# Reshaping a minibinder against sigma-24

The starting design was a 77-residue helical minibinder set against RNA polymerase subunit sigma-24 from Actinomycetes, or possibly one domain of it.

Target sequence: MAGLDELVRAAQRGDALAMQELLGLLTPYVGRLCGPIALDDGPDAAQEALIAIFRNLPRLAEPAAVFGWARAIAVREAVRVAKRSRRAVPAELAEVPAAGDPELAVDIRDVLDRLSPEHRAVLVLRDIEGLDEQTAGEVLRVPAGTVKSRLSRARKSFRKEWSR

Starting binder: MSRDYVERLEELVEEIRRDLEDESVDLEDIMDEIASLARQIYVLSEYMGLSPEEAERFERILDELARLYRERRRREQ

Backbone model:
């Protein structure tokens, strides 16, 4: 891990091999974050996030924070890309119901698909990444109360699906 | 990658077990935790590389926790 700081600094100085290696380390993580937020647009969002990371790496003040910093960029890019694409594609064209699937697995997917990208981002940051409300709010650039209310609404949606 | 997602799932399972045994914890809060576990298993399996074997193990745990939740709900009616 001491080598990560030096890798980041070399990439910041313009070392092309260091940049290629750094982006290679970040790519799987960025991709995993973008998928559940942007769904079908996950690969496009990950690509745009990596471009933003490349362009903004010289502004990263603390090399040791590179993964958390990249997470913030990835999540914000995933929300942006998901919002852009959702407006472009009518939901009615995608309405072939899944027949015969176990109610449990289908319901979770259906609930996730109906959530806004902002709610999915809150779920990823809070549930998957384990960030507290304040830190998740800083990533999303919203007040902690907004993170709390988005999480509460998302949980209500899932609770209804799990009631037996 | 700061933490093992499997470890986080196991921590949530233990929290739910403790809350199920704690009669002062509201059933609505326990349901929220169970739904969170189900959601995390799904997201990790579909998008973030949880193996099919791990997913199946946690799905069996989820079923057990759901049964315990329903048993407690009956006692409180």
């Amino acid at each position: 891990m001491a080598g990560l700081d030096e890798l980041v600094r070399a990439a910041q100085r313009g070392d092309a091999l260091a940049m290629q290696e750094l982006l290679g380390l970040l790519t799987p993580y960025v991709g995993r974050l973008c998928g559940p937020i942007a769904l079908d647009d996950g690969p496009d969002a990950a690509q745009e996030a990596l471009i933003a990371i490349f362009r903004n790496l010289p502004r990263l003040a603390e090399p040791a924070a590179v993964f958390g910093w990249a997470r913030a960029i990835a999540v914000r890019e995933a929300v942006r890309v998901a919002k852009r694409s959702r407006r472009a594609v009518p939901a009615e064209l995608a309405e072939v119901p899944a027949a015969g699937d176990p109610e449990l697995a289908v319901d979770i997917r259906d609930v996730l698909d109906r959530l806004s990208p902002e709610h999915r981002a809150v779920l990823v940051l809070r549930d998957i990444e384990g960030l507290d409300e304040q830190t998740a709010g800083e990533v999303l650039r919203v007040p902690a109360g907004t993170v709390k209310s988005r999480l509460s609404r998302a949980r209500k949606s899932f609770r209804k699906e799990w009631s037996r | 990658m700061s933490r093992d997602y499997v470890e986080r799932l196991e921590e949530l399972v233990e929290e739910i077990r403790r809350d199920l045994e704690d009669e002062s914890v509201d059933l609505e809060d326990i349901m929220d935790e169970i739904a969170s576990l189900a959601r995390q298993i799904y997201v990790l399996s579909e998008y973030m590389g949880l193996s099919p074997e791990e997913a199946e193990r946690f799905e069996r745990i989820l079923d057990e926790l759901a049964r315990l939740y329903r048993e407690r709900r009956r006692r409180e009616q």

The binder lay mainly along its second helix. Near that helix's beginning, Glu28 and Asp32 formed salt bridges with the target's Arg159. In the middle, Arg39 paired with the target's Asp127, and Tyr42 rested on the target's Ile108, Arg109 and Leu112. The far end reached the target's Arg32, Gly35, Pro36 and Ile128, while helices 1 and 3 added contacts from the flanks.

Every structure here was computed, and every statement about binding was inferred from those models, with nothing measured. Each trial swapped binder residues in the best design so far and was compared with it.

## Around the target's Pro36 and Ile128

Trial 1, p.Tyr47Ala, removed a helix 2 ring that lay on the target's Gly35 and Pro36. Predicted affinity decreased sharply. The variant had no reliable placement on the target. Glycine and proline offer a shallow surface suited to a flat ring, which alanine was probably too short to cover.

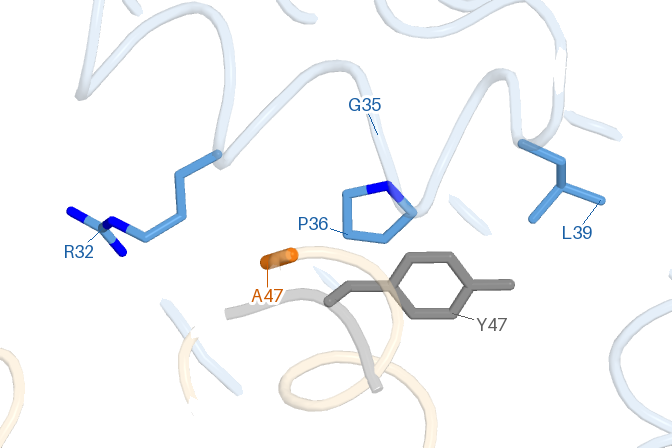
The p.Tyr47Ala swap beside the target's Gly35 and Pro36, with the old side chain gray, the new one orange and target residues blue. In every panel, a dashed line is a polar contact in that particular model; the description keeps to bonds found in a majority of the models.

Trial 2 combined p.Tyr5Trp, p.Arg8Leu and p.Leu44Arg. In helix 1, Tyr5 had touched the target's Ile128 and hydrogen-bonded to its Glu129, and Arg8 had bonded to the Ile128 backbone. Leu44, in helix 2, had leaned on Ile128. Predicted binding was essentially unchanged, and the starting design stayed. Trp5 and Leu8 made no lasting contact, but Arg44 still met Ile128. The helix 1 bonds seemed dispensable in this combination.

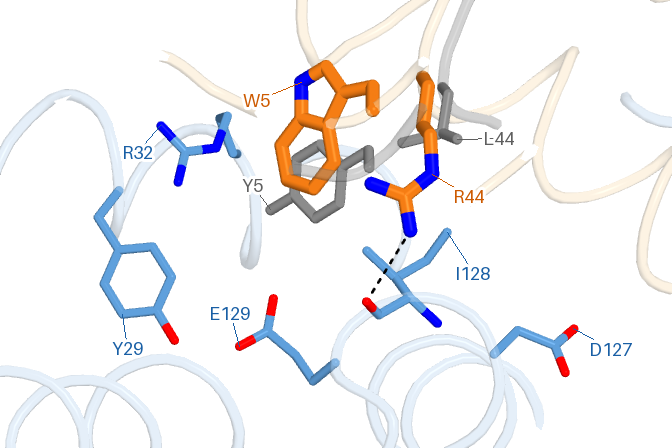
The p.Tyr5Trp and p.Leu44Arg swaps near the target's Ile128 and Glu129.

Trial 3 made p.Tyr5Phe alone, deleting the hydroxyl from the residue that bonded to the target's Glu129. The predicted effect was negative, and the binder's position became uncertain. The missing bond was at most a partial explanation, since trial 2 had lost it without a net cost.

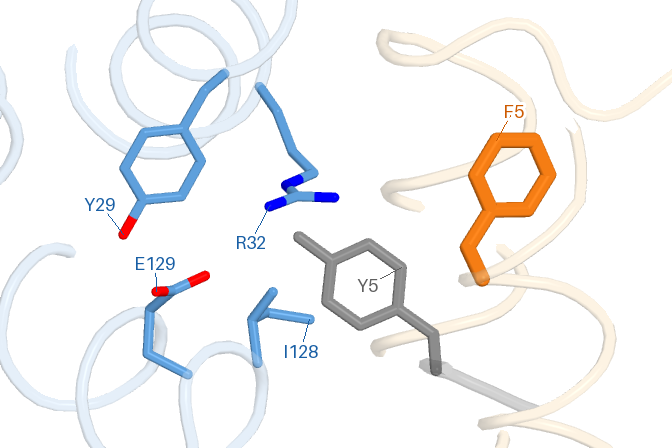
The p.Tyr5Phe swap near the target's Ile128 and Glu129.

In trial 4, p.Met48Phe replaced a flexible side chain at the end of helix 2 that touched the target's Arg32 and Ile128. The variant was predicted to bind better and became the best design so far. Phe48 kept both partners, although the binder's Met1 left the target's Tyr29. A rigid ring plausibly fitted more snugly between the isoleucine and the arginine's carbon chain.

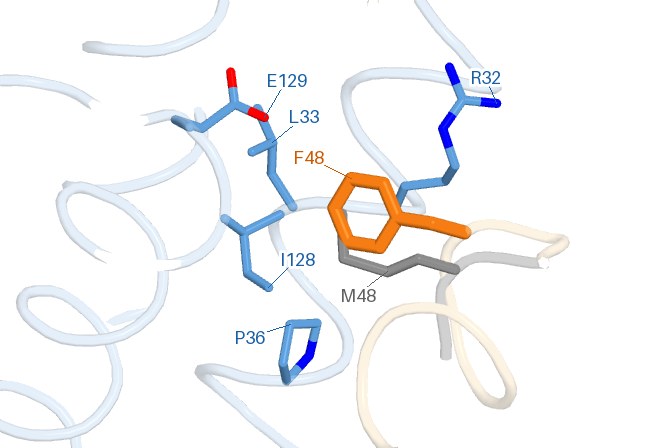
The p.Met48Phe swap beside the target's Arg32 and Ile128.

## Helix 3 and the middle of helix 2

Trial 5 introduced p.Tyr69Asn in helix 3, where the tyrosine had no consistent target contact. This was predicted to impair binding severely, and no trustworthy complex emerged. Interface contacts did not explain the result. The ring may have supported the binder's own fold, and asparagine is also a poor helix former.

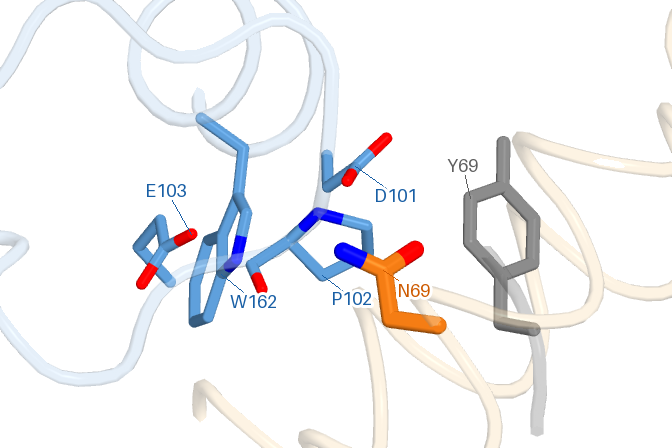
The p.Tyr69Asn variant laid onto the earlier design's pose, near the target's Pro102 and Trp162.

Trial 6 brought p.Ser36His, p.Gln40Trp and p.Val43Trp into helix 2. Ser36 had grazed the target's Asp127, Gln40 had touched Asp127 and Ile128, and Val43 had sat against Pro36 and Ile128. Predicted affinity decreased. His36 met Asp127, Trp40 kept only Ile128, and Trp43 additionally reached the target's Leu112, Leu123 and Val124. Elsewhere, the binder's Tyr5 lost its hydrogen bond and Asp32 left the target's Arg155. The combined bulk may have shifted the helix, offsetting its wider reach.

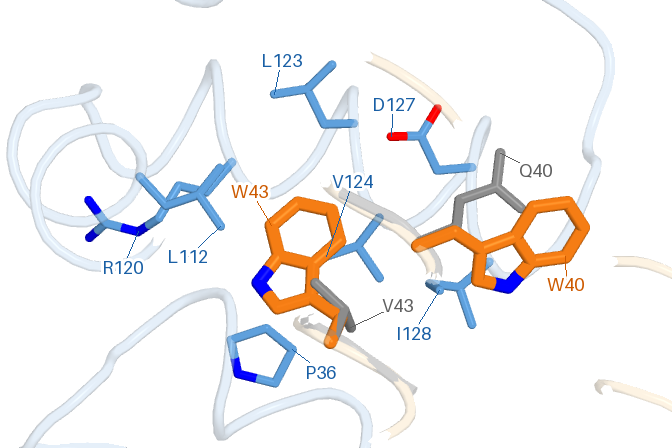
The p.Val43Trp and p.Gln40Trp swaps among the target's Pro36, Leu123, Asp127 and Ile128.

Trial 7, p.Leu62Phe, enlarged a helix 3 residue that by then rested on the target's Leu104. The predicted effect was neutral, so the leucine stayed. Phe62 touched both Leu104 and the target's Trp162, suggesting room for either hydrophobic side chain but no particular need for a ring.

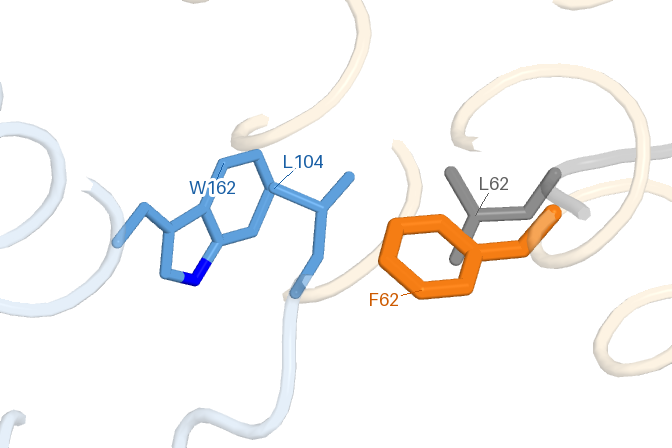
The p.Leu62Phe swap beside the target's Leu104 and Trp162.

In trial 8, p.Tyr42Leu replaced the ring spanning the target's Ile108, Arg109 and Leu112. The variant was predicted to bind far worse and could not be placed with confidence. Hydrophobicity alone was apparently insufficient: leucine lacks tyrosine's reach and the flat face that suits a neighboring arginine.

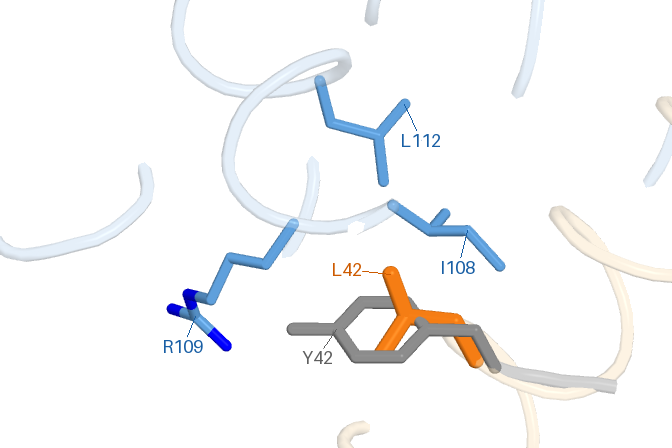
The p.Tyr42Leu swap against the target's Ile108, Arg109 and Leu112.

Trial 9 joined p.Tyr5Phe with p.Glu59Asn and p.Arg74Lys in helix 3. Only Tyr5 had held steady target contacts, with Ile128 and Glu129. Together the swaps were predicted to impair binding. Phe5 merely brushed Ile128, and the other two remained out of steady contact. This agreed with trial 3, although the helix 3 swaps could have contributed.

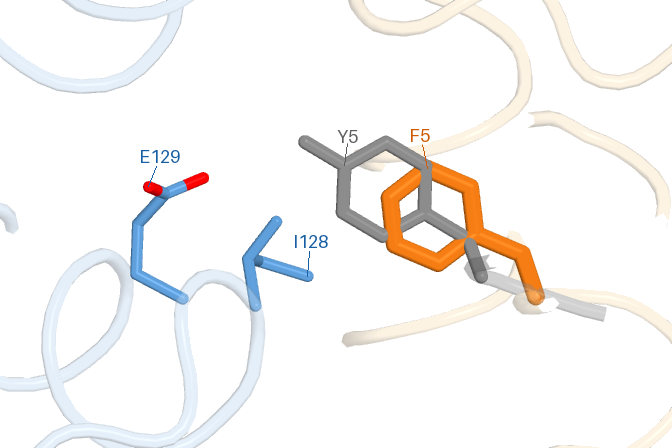
The p.Tyr5Phe swap with the target's Ile128 and Glu129.

Trial 10 returned to the binder's Tyr69, still without a regular target partner, with p.Tyr69Val. The predicted effect was negative, though milder than with asparagine. Val69 found no partner either, and the binder's Tyr5 lost its bond to the target's Glu129. As in trial 5, the cause was probably indirect, perhaps poorer packing within the binder.

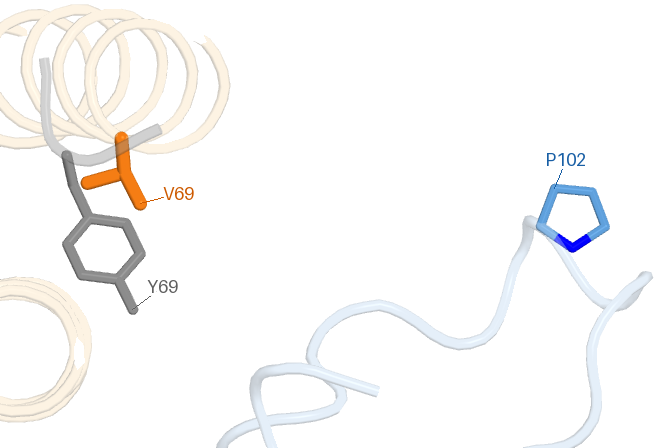
The p.Tyr69Val swap near the target's Pro102.

## The target's Trp162 and the surrounding interface

Trial 11, p.Ala35Leu, lengthened a helix 2 side chain that only just reached the target's Phe158 and Trp162. Predicted affinity increased greatly, making this the best design so far. Leu35 nestled against Phe158, Trp162 and Arg159. The binder's Ala38 and Arg39 also gained contact with the target's Ile108, and its Ala66 with the target's Glu103. Leucine likely filled a hydrophobic gap and seated the surrounding surface more closely.

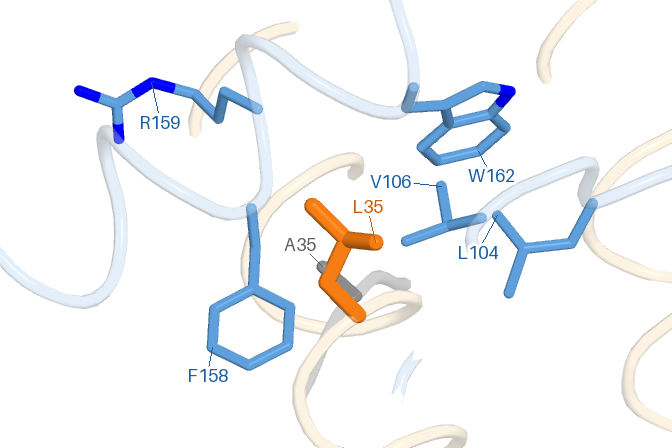
The p.Ala35Leu swap among the target's Phe158, Arg159 and Trp162.

Trial 12 combined p.Arg8Lys, p.Tyr47Leu and p.Arg70Lys. Arg8 had bonded to the target's backbone at Asp127 and Ile128, and Tyr47 had covered its Gly35 and Pro36. Arg70, in helix 3, had held the target's Glu103 by a salt bridge and a backbone hydrogen bond. The predicted effect was strongly negative, with no dependable binding arrangement. Trial 1 made the lost ring a likely contributor, but lysine also offers fewer hydrogen-bonding options than arginine.

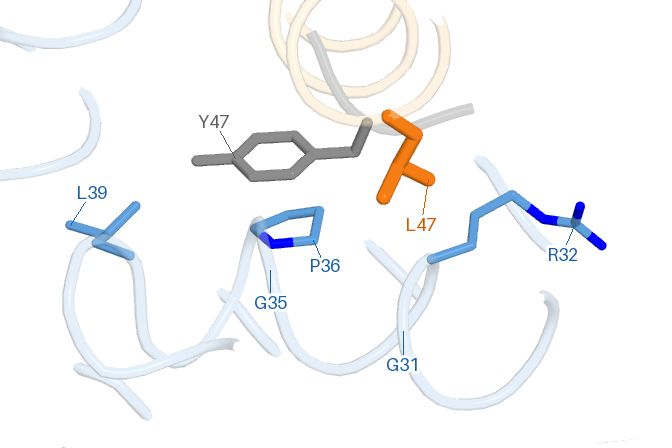
The p.Tyr47Leu swap beside the target's Gly35 and Pro36.

Trial 13 made p.Ala38Arg, p.Phe48Asp and p.Tyr69Ala. Ala38 had touched the target's Ile108, Phe48 its Arg32 and Ile128, and Tyr69 by now its Trp162. The resulting design was predicted to bind much worse. Arg38 still met Ile108, but Asp48 only skimmed Arg32 and Ala69 lost its contact. Removing two rings and placing charges against nonpolar surface were both plausible costs, which this trial could not separate.

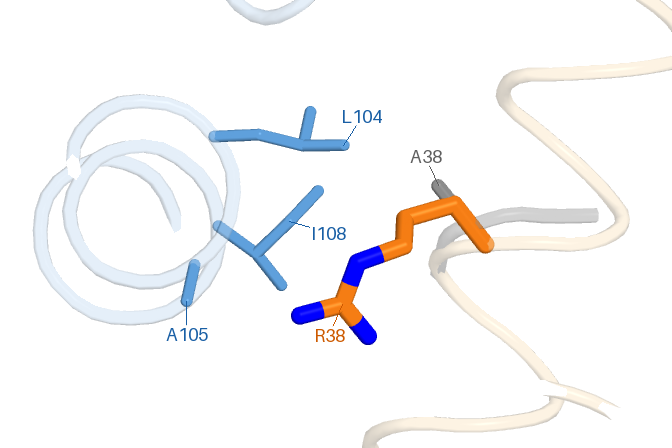
The p.Ala38Arg swap near the target's Leu104 and Ile108.

Trial 14 comprised p.Met1Ser, p.Gln40Gly and p.Ala66Met. The terminal Met1 was again touching the target's Tyr29, Gln40 lay on its Asp127 and Ile128, and Ala66 in helix 3 met its Glu103, Leu104 and Trp162. Predicted affinity decreased. Ser1 and Met66 held no stable contacts, Gly40 scarcely reached Ile128, and the binder's Met31 and Ile34 left Trp162. Glycine may have loosened the helix, or methionine may have fitted poorly.

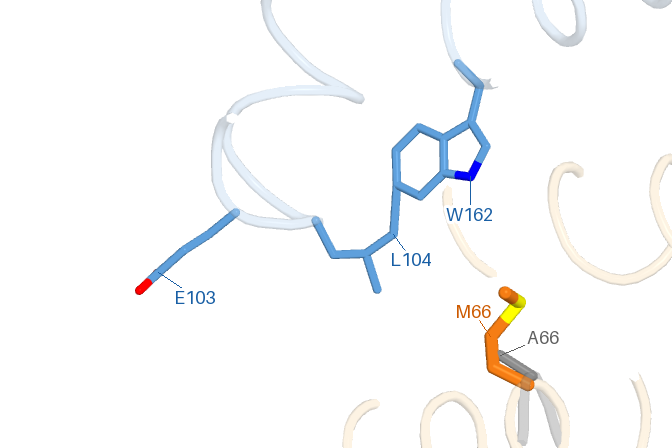
The p.Ala66Met swap near the target's Glu103, Leu104 and Trp162.

Trial 15 applied p.Met31Leu, p.Leu44Tyr and p.Ala66Leu. Met31 in helix 2 had rested on the target's Arg159 and Trp162, Leu44 on its Ile128, and Ala66 on its Glu103, Leu104 and Trp162. The set was predicted to improve binding and was kept. Leu31 and Tyr44 retained their predecessors' partners, while Leu66 touched only Trp162. The binder's Tyr47 gained contact with the target's Arg32 and a hydrogen bond to its Gly35 backbone, whereas Tyr5 let go of the target and Ile34 left Trp162. A better fit at both ends of helix 2 was plausible, but no swap could be credited alone.

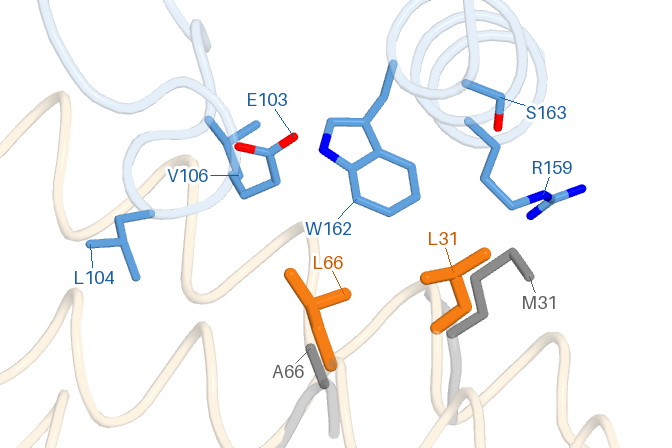
The p.Ala66Leu and p.Met31Leu swaps around the target's Arg159 and Trp162.

## The interface as a whole

The design from trial 15 was the best overall, carrying p.Met31Leu, p.Ala35Leu, p.Leu44Tyr, p.Met48Phe and p.Ala66Leu. It was predicted to bind far better than the start, with a confidently modelled interface.

Final binder: MSRDYVERLEELVEEIRRDLEDESVDLEDILDEILSLARQIYVYSEYFGLSPEEAERFERILDELLRLYRERRRREQ

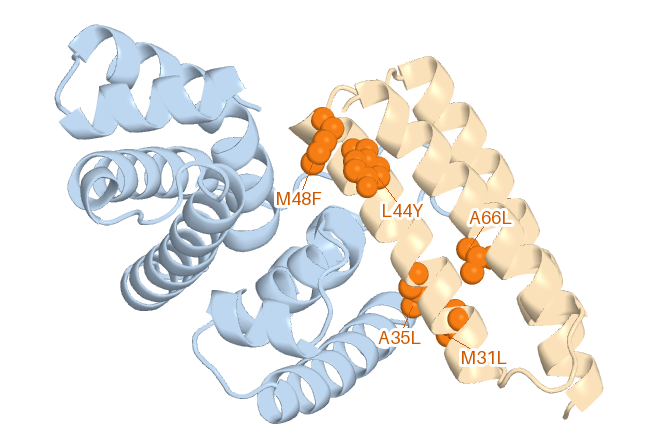
The final complex, with the target pale blue, the binder pale orange and the side chains that differ from the start as orange spheres.

The predictions favored a helix with hydrophobic anchors spread along its length. Leucine at binder position 35, against the target's Phe158 and Trp162, gave the largest predicted gain, and leucines at 31 and 66 joined it as part of a group. Aromatic rings were favored at 42, over the target's Ile108, Arg109 and Leu112; at 47, over its Gly35 and Pro36; and at 48, between its Arg32 and Ile128. Binder position 44 accommodated varied side chains. The salt bridges from the binder's Glu28 and Asp32 to the target's Arg159, and from its Arg39 to the target's Asp127, persisted in the final model but were never tested by swaps.

The predictions argued against shrinking the binder's Tyr42, Tyr47 or Tyr69, even though the last often lacked a target partner, and against phenylalanine at 5. More tentatively, since these swaps came in groups, they disfavored charges at 38 and 48, glycine at 40, and paired tryptophans at 40 and 43.